# Nanobody substitutions against a bacterial nucleotidyl transferase domain

The target is a bacterial protein containing a polymerase nucleotidyl transferase domain, and the sequence here may cover only that domain. The site comprises an N-terminal helix, the loops flanking it and the C-terminal strand, and the binder is a 126-residue nanobody. All structures and binding effects below are inferred by computation, not observed in an experiment.

Target sequence: MVQFPAEVKHTIDRYIRALDRNNIPIKEAILFGSYAKGDYQEWSDIDIALVSDIFEGNRIDDKDKIRRITLSISSEIEVIPFAPDDFNLQNPFAKEILKTGIKLL

Starting nanobody: EVQLLESGGGLVQPGGSLRLSCAASGFTFSEYYMSWVRQAPGKGPEWVSGIVVGTGTAYYADSVQGRFTISRDNSKNTLYLQMNSLRAEDTAVYYCARGAGGFILYDSPEAEYDSRGQGTLVTVSS

Co-folded model of the target and the binder:
Amino acid sequence: MVQFPAEVKHTIDRYIRALDRNNIPIKEAILFGSYAKGDYQEWSDIDIALVSDIFEGNRIDDKDKIRRITLSISSEIEVIPFAPDDFNLQNPFAKEILKTGIKLL
Amino acid sequence: EVQLLESGGGLVQPGGSLRLSCAASGFTFSEYYMSWVRQAPGKGPEWVSGIVVGTGTAYYADSVQGRFTISRDNSKNTLYLQMNSLRAEDTAVYYCARGAGGFILYDSPEAEYDSRGQGTLVTVSS
């Protein structure tokens, strides 16, 4: 079990709940980056890969679909949206997240 | 007072089916994530399945994916687990658990629960 601050855990939980309550279907959610590896610092971003059927593969447009929700929870959250077809082992970024991340959903 | 009452357990042969129910009271059932957690004899608790509030999306542990189906009936304050193609390793006490708000499982099936029932025993044996 990777240990990170309880406040970060609570922030992640609030975010996932907010997405659900705003009817954002979540196929997968994975924490990656420094909090997943345990080498975080006070200013570290909370990096979350979010896989959903509402995402179409344009990262800027897809981020905008959930930006208000993300910012309502924390400016430290860095969400990387993935269309389901893009989240697999053939995508090198997704492959690294799948190998090193912590499954949230 | 939060109360969760599991039922529907029993003895069943491998390949058989059971449907578990959890009657909930003492809280606004429709506002909480709900989960099934099981504990086999001599083992620690294992998260089985969960269901969220807004979208109603269901999630499953790899060990039960494709065989178990979680559902909820908010009008009856009841959580269900339909268990098909049962195997000996499914033998356990099954608990209905209320999540603490926006509960998610990221490294432990016991994390983030604030209430659970007393459990219902499922035995899968020839």

Numbering is sequential along each chain and follows no antibody scheme. Target residues are always labelled as such, and all others are the nanobody's. Each variant is built on the running best and compared with it.

## The helix face and the surrounding CDRs

Variant 1 combines Y33R and G102T. In CDR1, Y33 rests against target R17 and hydrogen-bonds to target D20, while G102 in CDR3 grazes target D13 and R17. The predicted effect on binding is negative. No reliable binding mode emerges, so the cause is uncertain, though an arginine facing target R17 could be repelled.

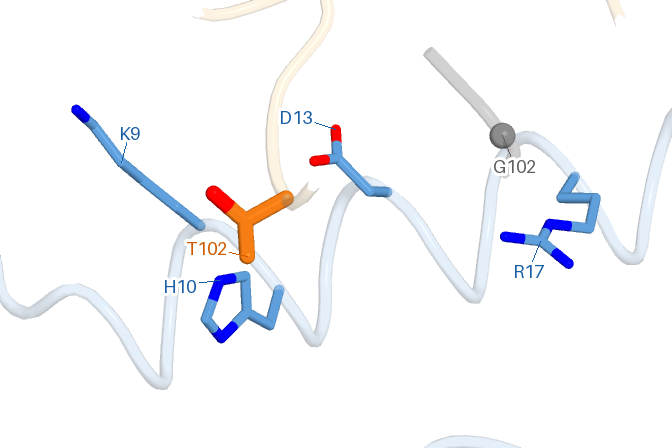
G102T overlaid on the earlier pose near target K9, H10, D13 and R17, with the old side chain gray, the new one orange and target residues blue. Only one of the repeated predictions is pictured each time, with dashes for its possible hydrogen bonds; the text follows the consensus of the predictions, so the two can differ.

Variant 2 puts smaller residues at the same helix-facing positions, with Y33S and G102A. With these applied, binding is expected to be reduced. Again the nanobody cannot be placed with confidence. Serine gives up the ring that covers target R17, and even alanine may crowd the helix, but the two effects cannot be separated.

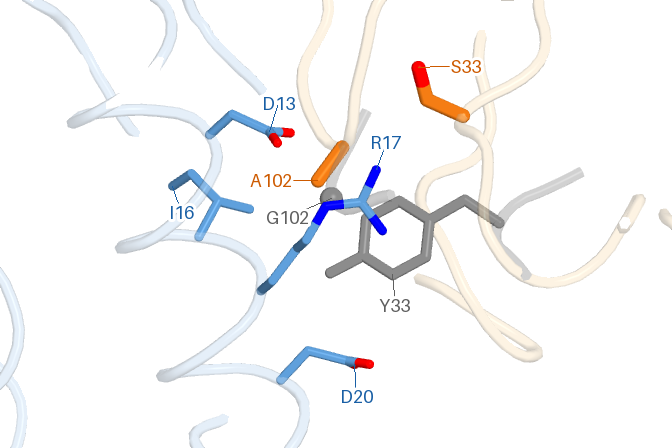
G102A and Y33S with target D13, I16, R17 and D20.

Variant 3 makes G101E and L105I in CDR3. G101 lightly brushes target R17, and L105 shares a backbone hydrogen bond with target L104. The modelled hold is neither appreciably tighter nor looser, so the start remains the running best. E101 still only brushes target R17, and I105 trades the backbone bond for packing against target L105. E112 gains a salt bridge to target K9 while Y106 leaves target I102, so gains and losses may cancel.

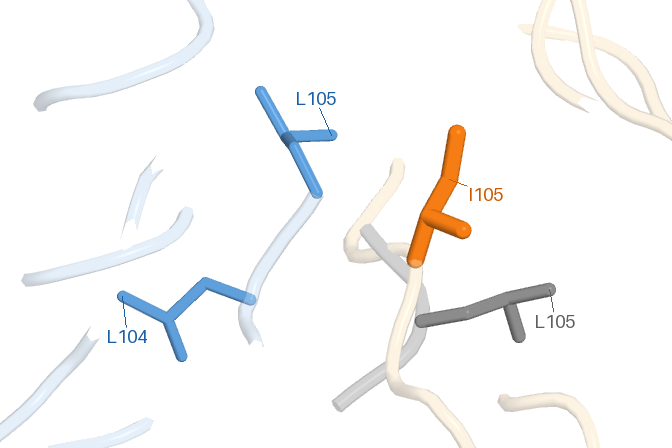
L105I beside target L104 and L105.

Variant 4 brings G54L and T57I into CDR2. The G54 backbone hydrogen-bonds to target D20, and T57 just reaches target I26. Under this pair, the interface is predicted to become weaker. There is no dependable structure to show which of the two hydrophobic side chains is responsible.

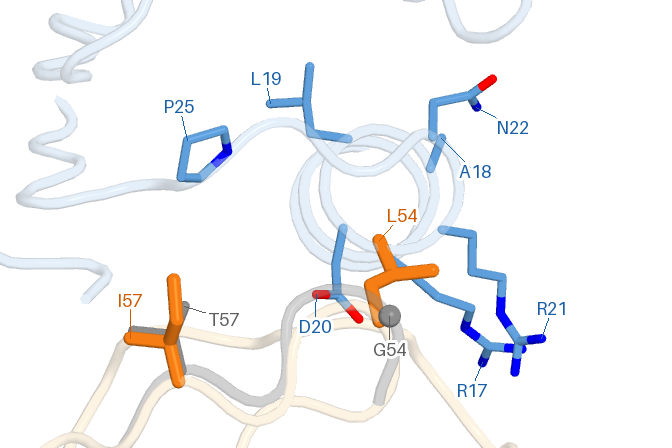
G54L and T57I overlaid on the earlier pose, with target R17 through N22 and P25.

Variant 5 pairs Y33F with D107L. Y33 contacts target R17 and D20, whereas D107 in CDR3 has no consistent partner. By the computation, the pair appears to boost binding, and it becomes the running best. F33 loses the hydrogen bond but lies against both target residues, and L107 meets target K103 and L105. Leucine plausibly suits the hydrocarbon parts of that strand better than aspartate does, although either substitution could supply the gain.

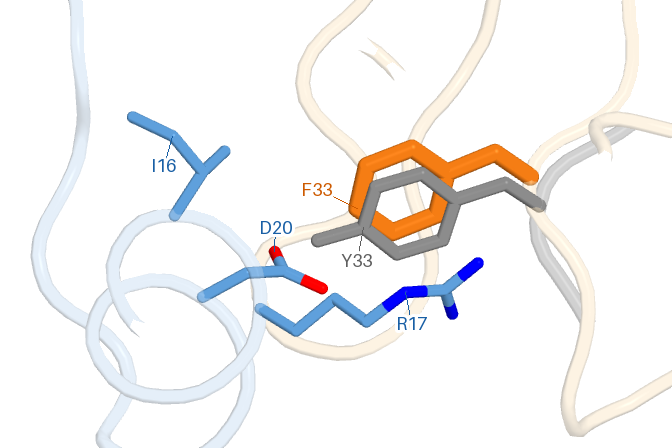
Y33F against target I16, R17 and D20.

## CDR2 at target D20, CDR3 along the strand

Variant 6 carries V52T, V53A and L107V. V52 presses against target D20, the V53 backbone bonds to it, and L107 covers target K103 and L105. The computed effect on binding is roughly neutral, and the set is not kept. T52 adds a hydrogen bond to target D20, A53 preserves the backbone bond, and F103 picks up target K9. The shorter V107 no longer holds the strand, which may offset those additions.

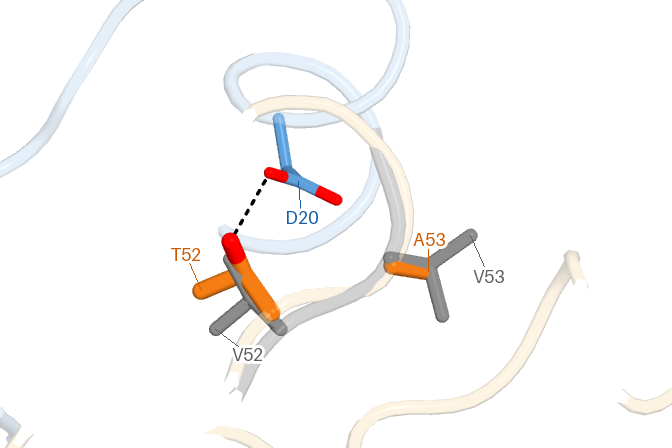
V52T and V53A around target D20.

Variant 7 introduces V52H and I104F. V52 sits against target D20, and I104 in CDR3 against target I12 and L104. With both applied, predicted binding is greatly reduced. No trustworthy complex results. Both positions exchange a compact branched side chain for a rigid ring, so crowding is a reasonable guess.

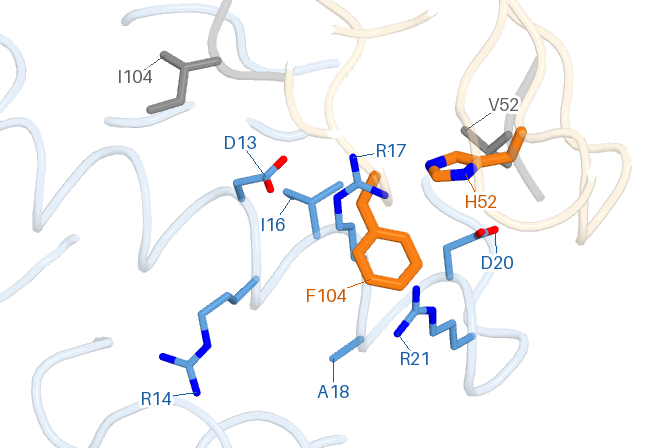
I104F and V52H overlaid on the earlier pose, near target helix residues including D13, I16, R17 and D20.

Variant 8 consists of T55D and L107I. T55 bonds to target D20 through both backbone and side chain and touches target N23, while L107 lies on target K103 and L105. The predicted hold is far looser. The placement is unresolved, but swapping a hydroxyl donor for a negative charge beside target D20 is chemically unfavorable. The altered branching at 107 may contribute too.

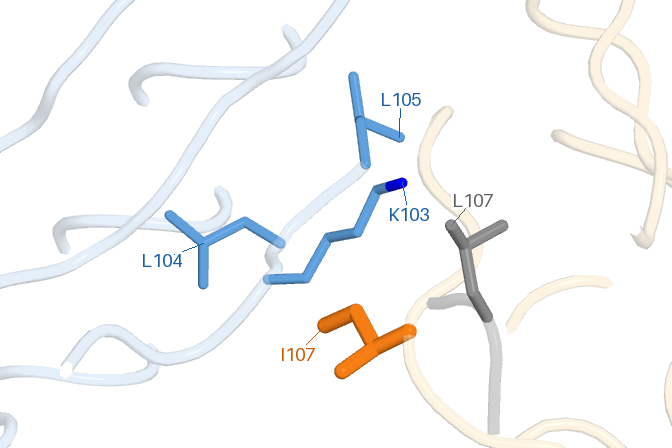
L107I overlaid on the earlier pose beside target K103, L104 and L105.

Variant 9 makes G54Y and Y106V. G54 offers only its backbone bond to target D20, and Y106 leans on target L104. Under these substitutions, the modelled interface becomes stronger, and both are carried forward. Y54 keeps the backbone bond, packs against target D20 and R21, and hydrogen-bonds to that arginine. V106 spans target K103, L104 and L105. Broader coverage of the helix, the strand or both could explain the gain.

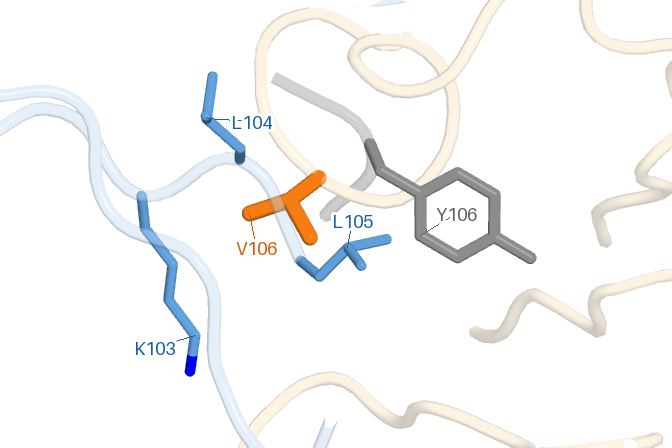
Y106V with target K103, L104 and L105.

Variant 10 is Y54G alone, removing the ring that touches target D20 and R21. In the prediction, this appears to compromise binding, so Y54 stays. The backbone bond survives, but V106 also loses target K103 and L104. This isolates a benefit of tyrosine over glycine and suggests that packing in CDR2 helps seat CDR3.

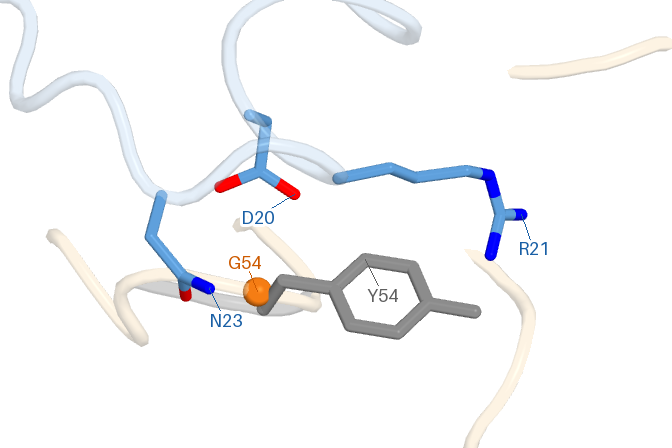
Y54G near target D20, R21 and N23.

## The middle of CDR3 and the loop after the helix

Variant 11 combines V52N, G101Y and G102L. V52 contacts target D20, G101 skims target D13 and R17, and the G102 backbone now hydrogen-bonds to target D13. The expected effect on binding is strongly negative. No convincing arrangement is found. Glycine allows close approach and unusual backbone angles, so replacing two in a row may distort CDR3, though V52N could also matter.

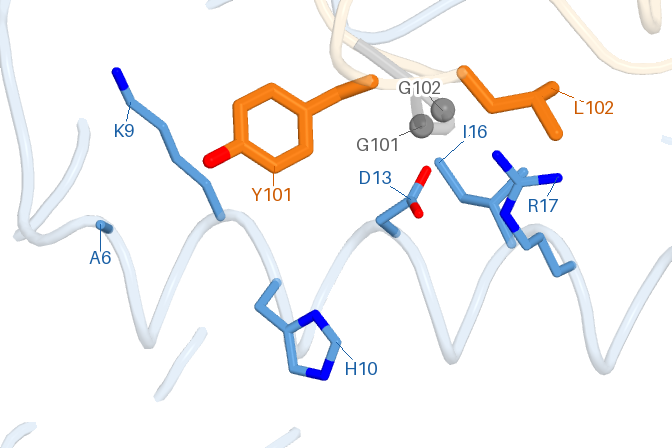
G102L and G101Y facing target residues including K9, H10, D13 and R17.

Variant 12 has Y59W and G102I. In CDR2, Y59 hydrogen-bonds to the backbone of target I26 and rests on target L105, while G102 bonds to target D13. With these applied, computed binding falls sharply. The binding mode is again uncertain. Tryptophan lacks the tyrosine hydroxyl, and isoleucine may push CDR3 off the helix.

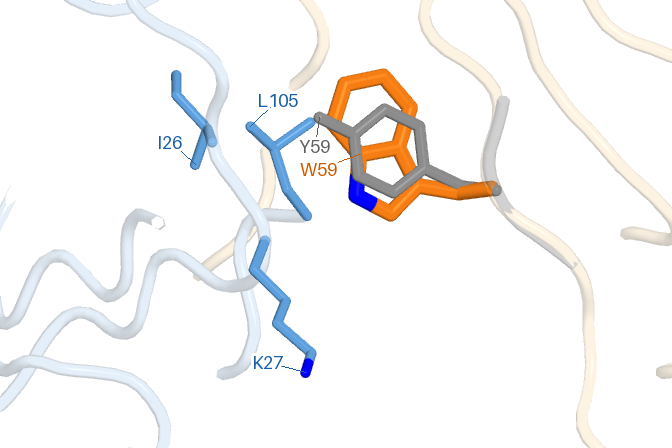
Y59W overlaid on the earlier pose with target I26, K27 and L105.

Variant 13 makes V53A, G101E and V106Y. The V53 backbone bonds to target D20, G101 lies at the fringe of target D13 and R17, and V106 covers target K103 through L105. The modelled hold is tighter, and all three enter the running best. The contacts do not explain this: A53 keeps the same bond, E101 scarcely meets target R17, and Y106 only grazes target L104 and L105.

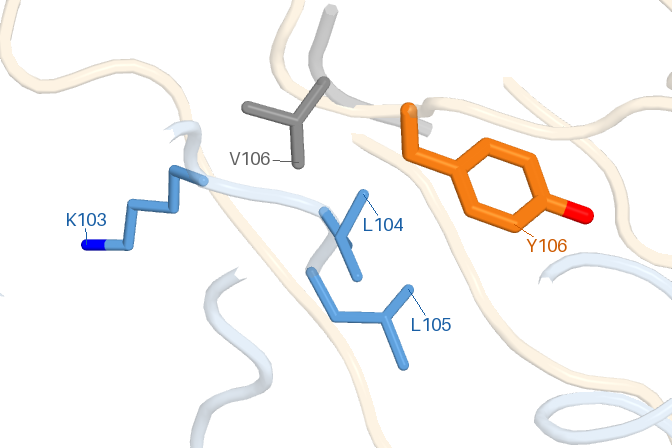
V106Y alongside target K103, L104 and L105.

Variant 14 is Y59L, replacing the tyrosine that bonds to the target I26 backbone and touches target L105. Under this substitution, the interface is predicted to become much weaker. L59 still meets target L105, and I104 gains packing against target L104, but the hydrogen bond is gone. The likely cost is a polar backbone group left without its partner.

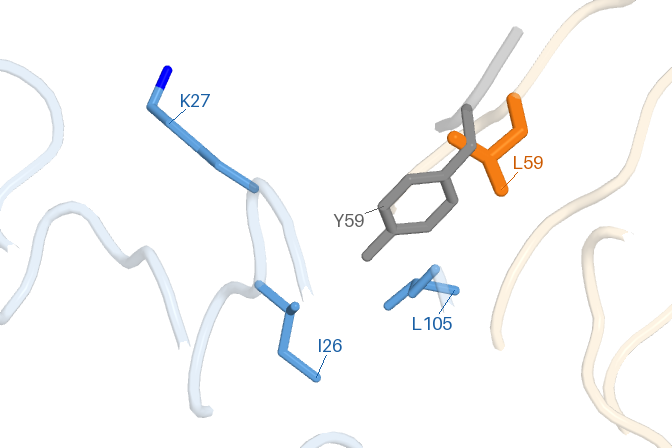
Y59L with target I26, K27 and L105.

Variant 15 is Y59G, taking the same tyrosine away from target I26 and L105. As modelled, this appears to boost binding, and it becomes the running best. G59 makes no lasting contact, but T57 takes over the bond to the target I26 backbone, and I104 gains target F4 and K9. Glycine may leave room for the nanobody to settle differently, whereas leucine perhaps blocks that shift while offering no hydrogen bond itself.

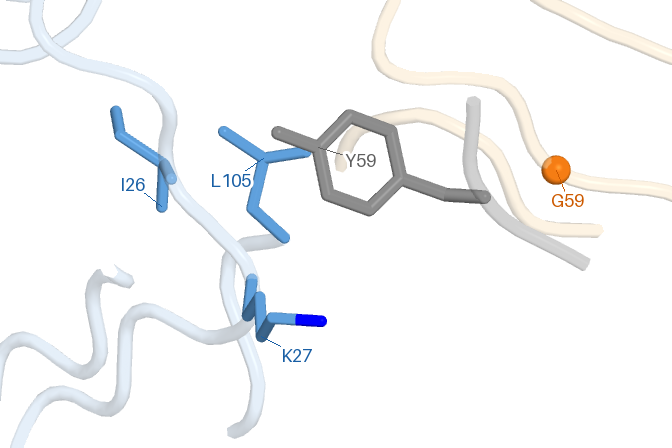
Y59G with target I26, K27 and L105.

## Aromatic positions across the helix and strand

Variant 16 combines F33Y, V52S and Y106V. F33 covers target I16, R17 and D20, and V52 also meets that aspartate. Y106 now packs against target D13, I16, L104 and L105, with a hydrogen bond to target D13 and a backbone pairing with target L104. The predicted effect on binding is strongly negative. No credible complex is obtained. Valine at 106 is part of a gain in variant 9, but it probably cannot bridge helix and strand as tyrosine does here. The other two substitutions may share the blame.

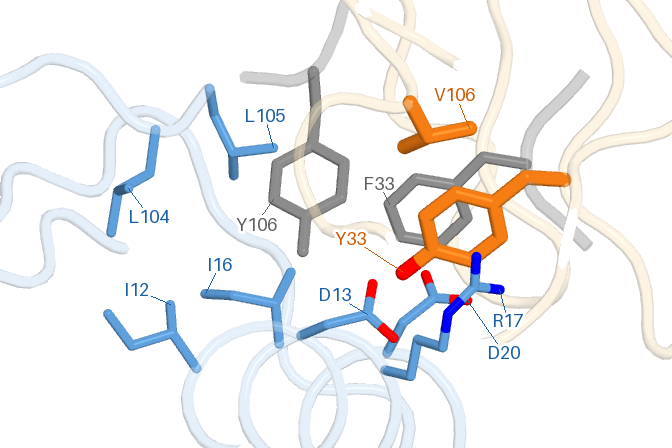
Y106V and F33Y among target I12, D13, I16, R17, D20, L104 and L105.

Variant 17 introduces T55N, G102K and L105W. T55 bonds to target D20 and nestles against target N23 and P25, G102 bonds to target D13, and the nanobody's L105 touches target M1. With these applied, binding is expected to be greatly reduced. The geometry is too uncertain to assign a cause, though all three add bulk where contact already exists.

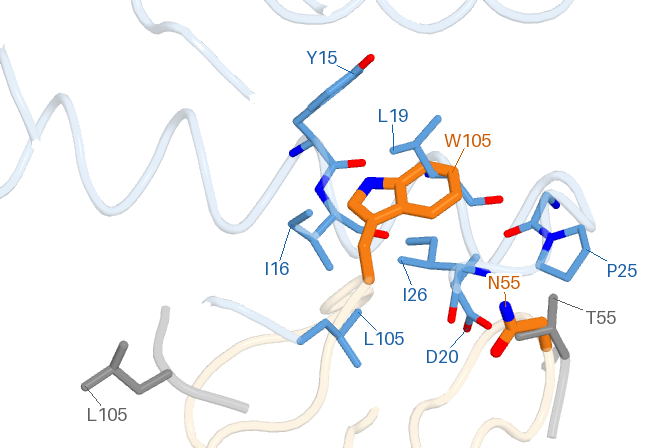
L105W and T55N overlaid on the earlier pose, with target residues including I16, D20, P25, I26 and L105.

Variant 18 is Y54R. The tyrosine lies against target D20 and R21, with its backbone bonded to the aspartate. The computed hold is about as tight as before, so Y54 is retained. R54 loses target R21 but keeps both kinds of contact with target D20, suggesting that covering the aspartate matters more than reaching its neighbor.

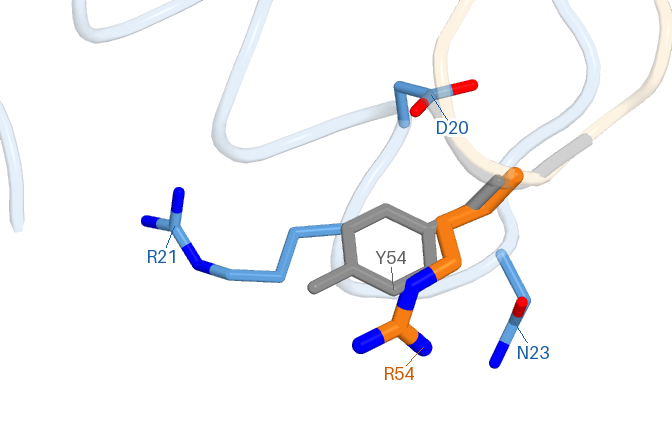
Y54R beside target D20, R21 and N23.

Variant 19 makes Y54N, G59Y and Y106P. Y54 covers target D20 and R21, G59 has no regular partner, and Y106 links helix and strand. Under this set, the predicted interface becomes far weaker. N54 keeps its hold on target D20 and adds hydrogen bonds to that residue's backbone and to target N23. Y59 regains target L105 and reclaims the target I26 bond from T57. P106 makes no stable contact, and L107 loses target L105. Proline lacks both an aromatic ring and a backbone NH, making it the likeliest cause, though it is not isolated.

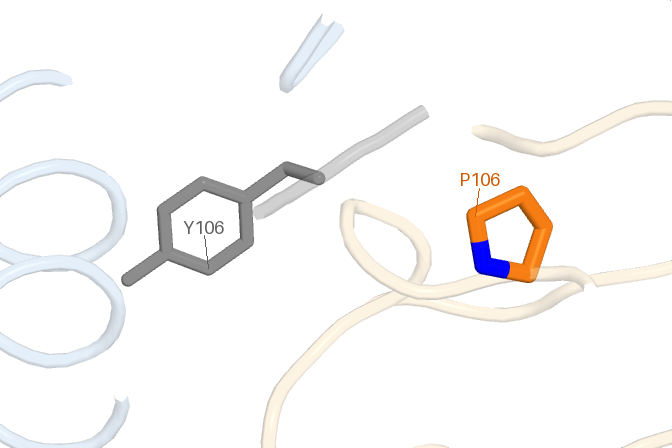
Y106P with the earlier binder overlaid on the new pose and no target residue close enough to draw.

## What this target wants from a binder

The overall best is variant 15, with far better predicted binding than the start and a confidently modelled interface. It carries Y33F, V53A, G54Y, Y59G, G101E and D107L.

Final nanobody: EVQLLESGGGLVQPGGSLRLSCAASGFTFSEYFMSWVRQAPGKGPEWVSGIVAYTGTAGYADSVQGRFTISRDNSKNTLYLQMNSLRAEDTAVYYCARGAEGFILYLSPEAEYDSRGQGTLVTVSS

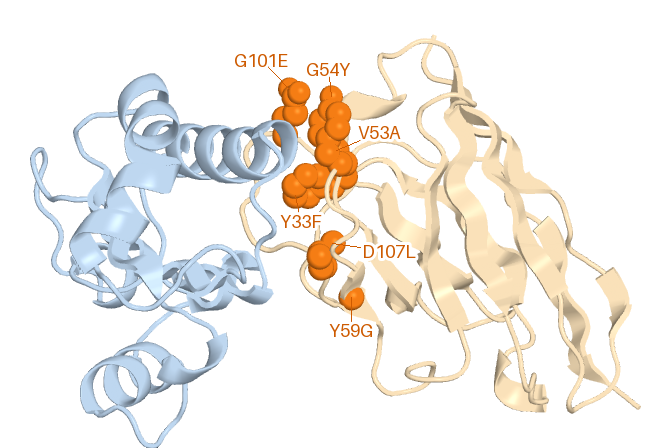
The whole final complex, with the target pale blue, the nanobody pale orange and side chains that differ from the start as orange spheres.

The predictions favor surrounding target D20 with backbone hydrogen bonds from positions 53 to 55, a hydroxyl at 55 and a compact branched residue at 52. They also favor an aromatic ring at 33 over target I16 and R17, and tyrosine or arginine at 54. The target I26 backbone appears to need a hydrogen-bond partner, either Y59 or, better in this setting, T57 with glycine at 59.

In CDR3, the favored arrangement has G102 against target D13, I104 among target F4, I12 and L104, Y106 bridging helix and strand, and L107 on target L105. The preference at 106 seems to depend on the rest of the design.

The predictions argue most directly against leucine at 59 and glycine at 54. Every variant that replaces G102 also fares worse, as do those with aspartate at 55, rings at 52 and 104, or proline at 106, but those cautions rest on combined substitutions.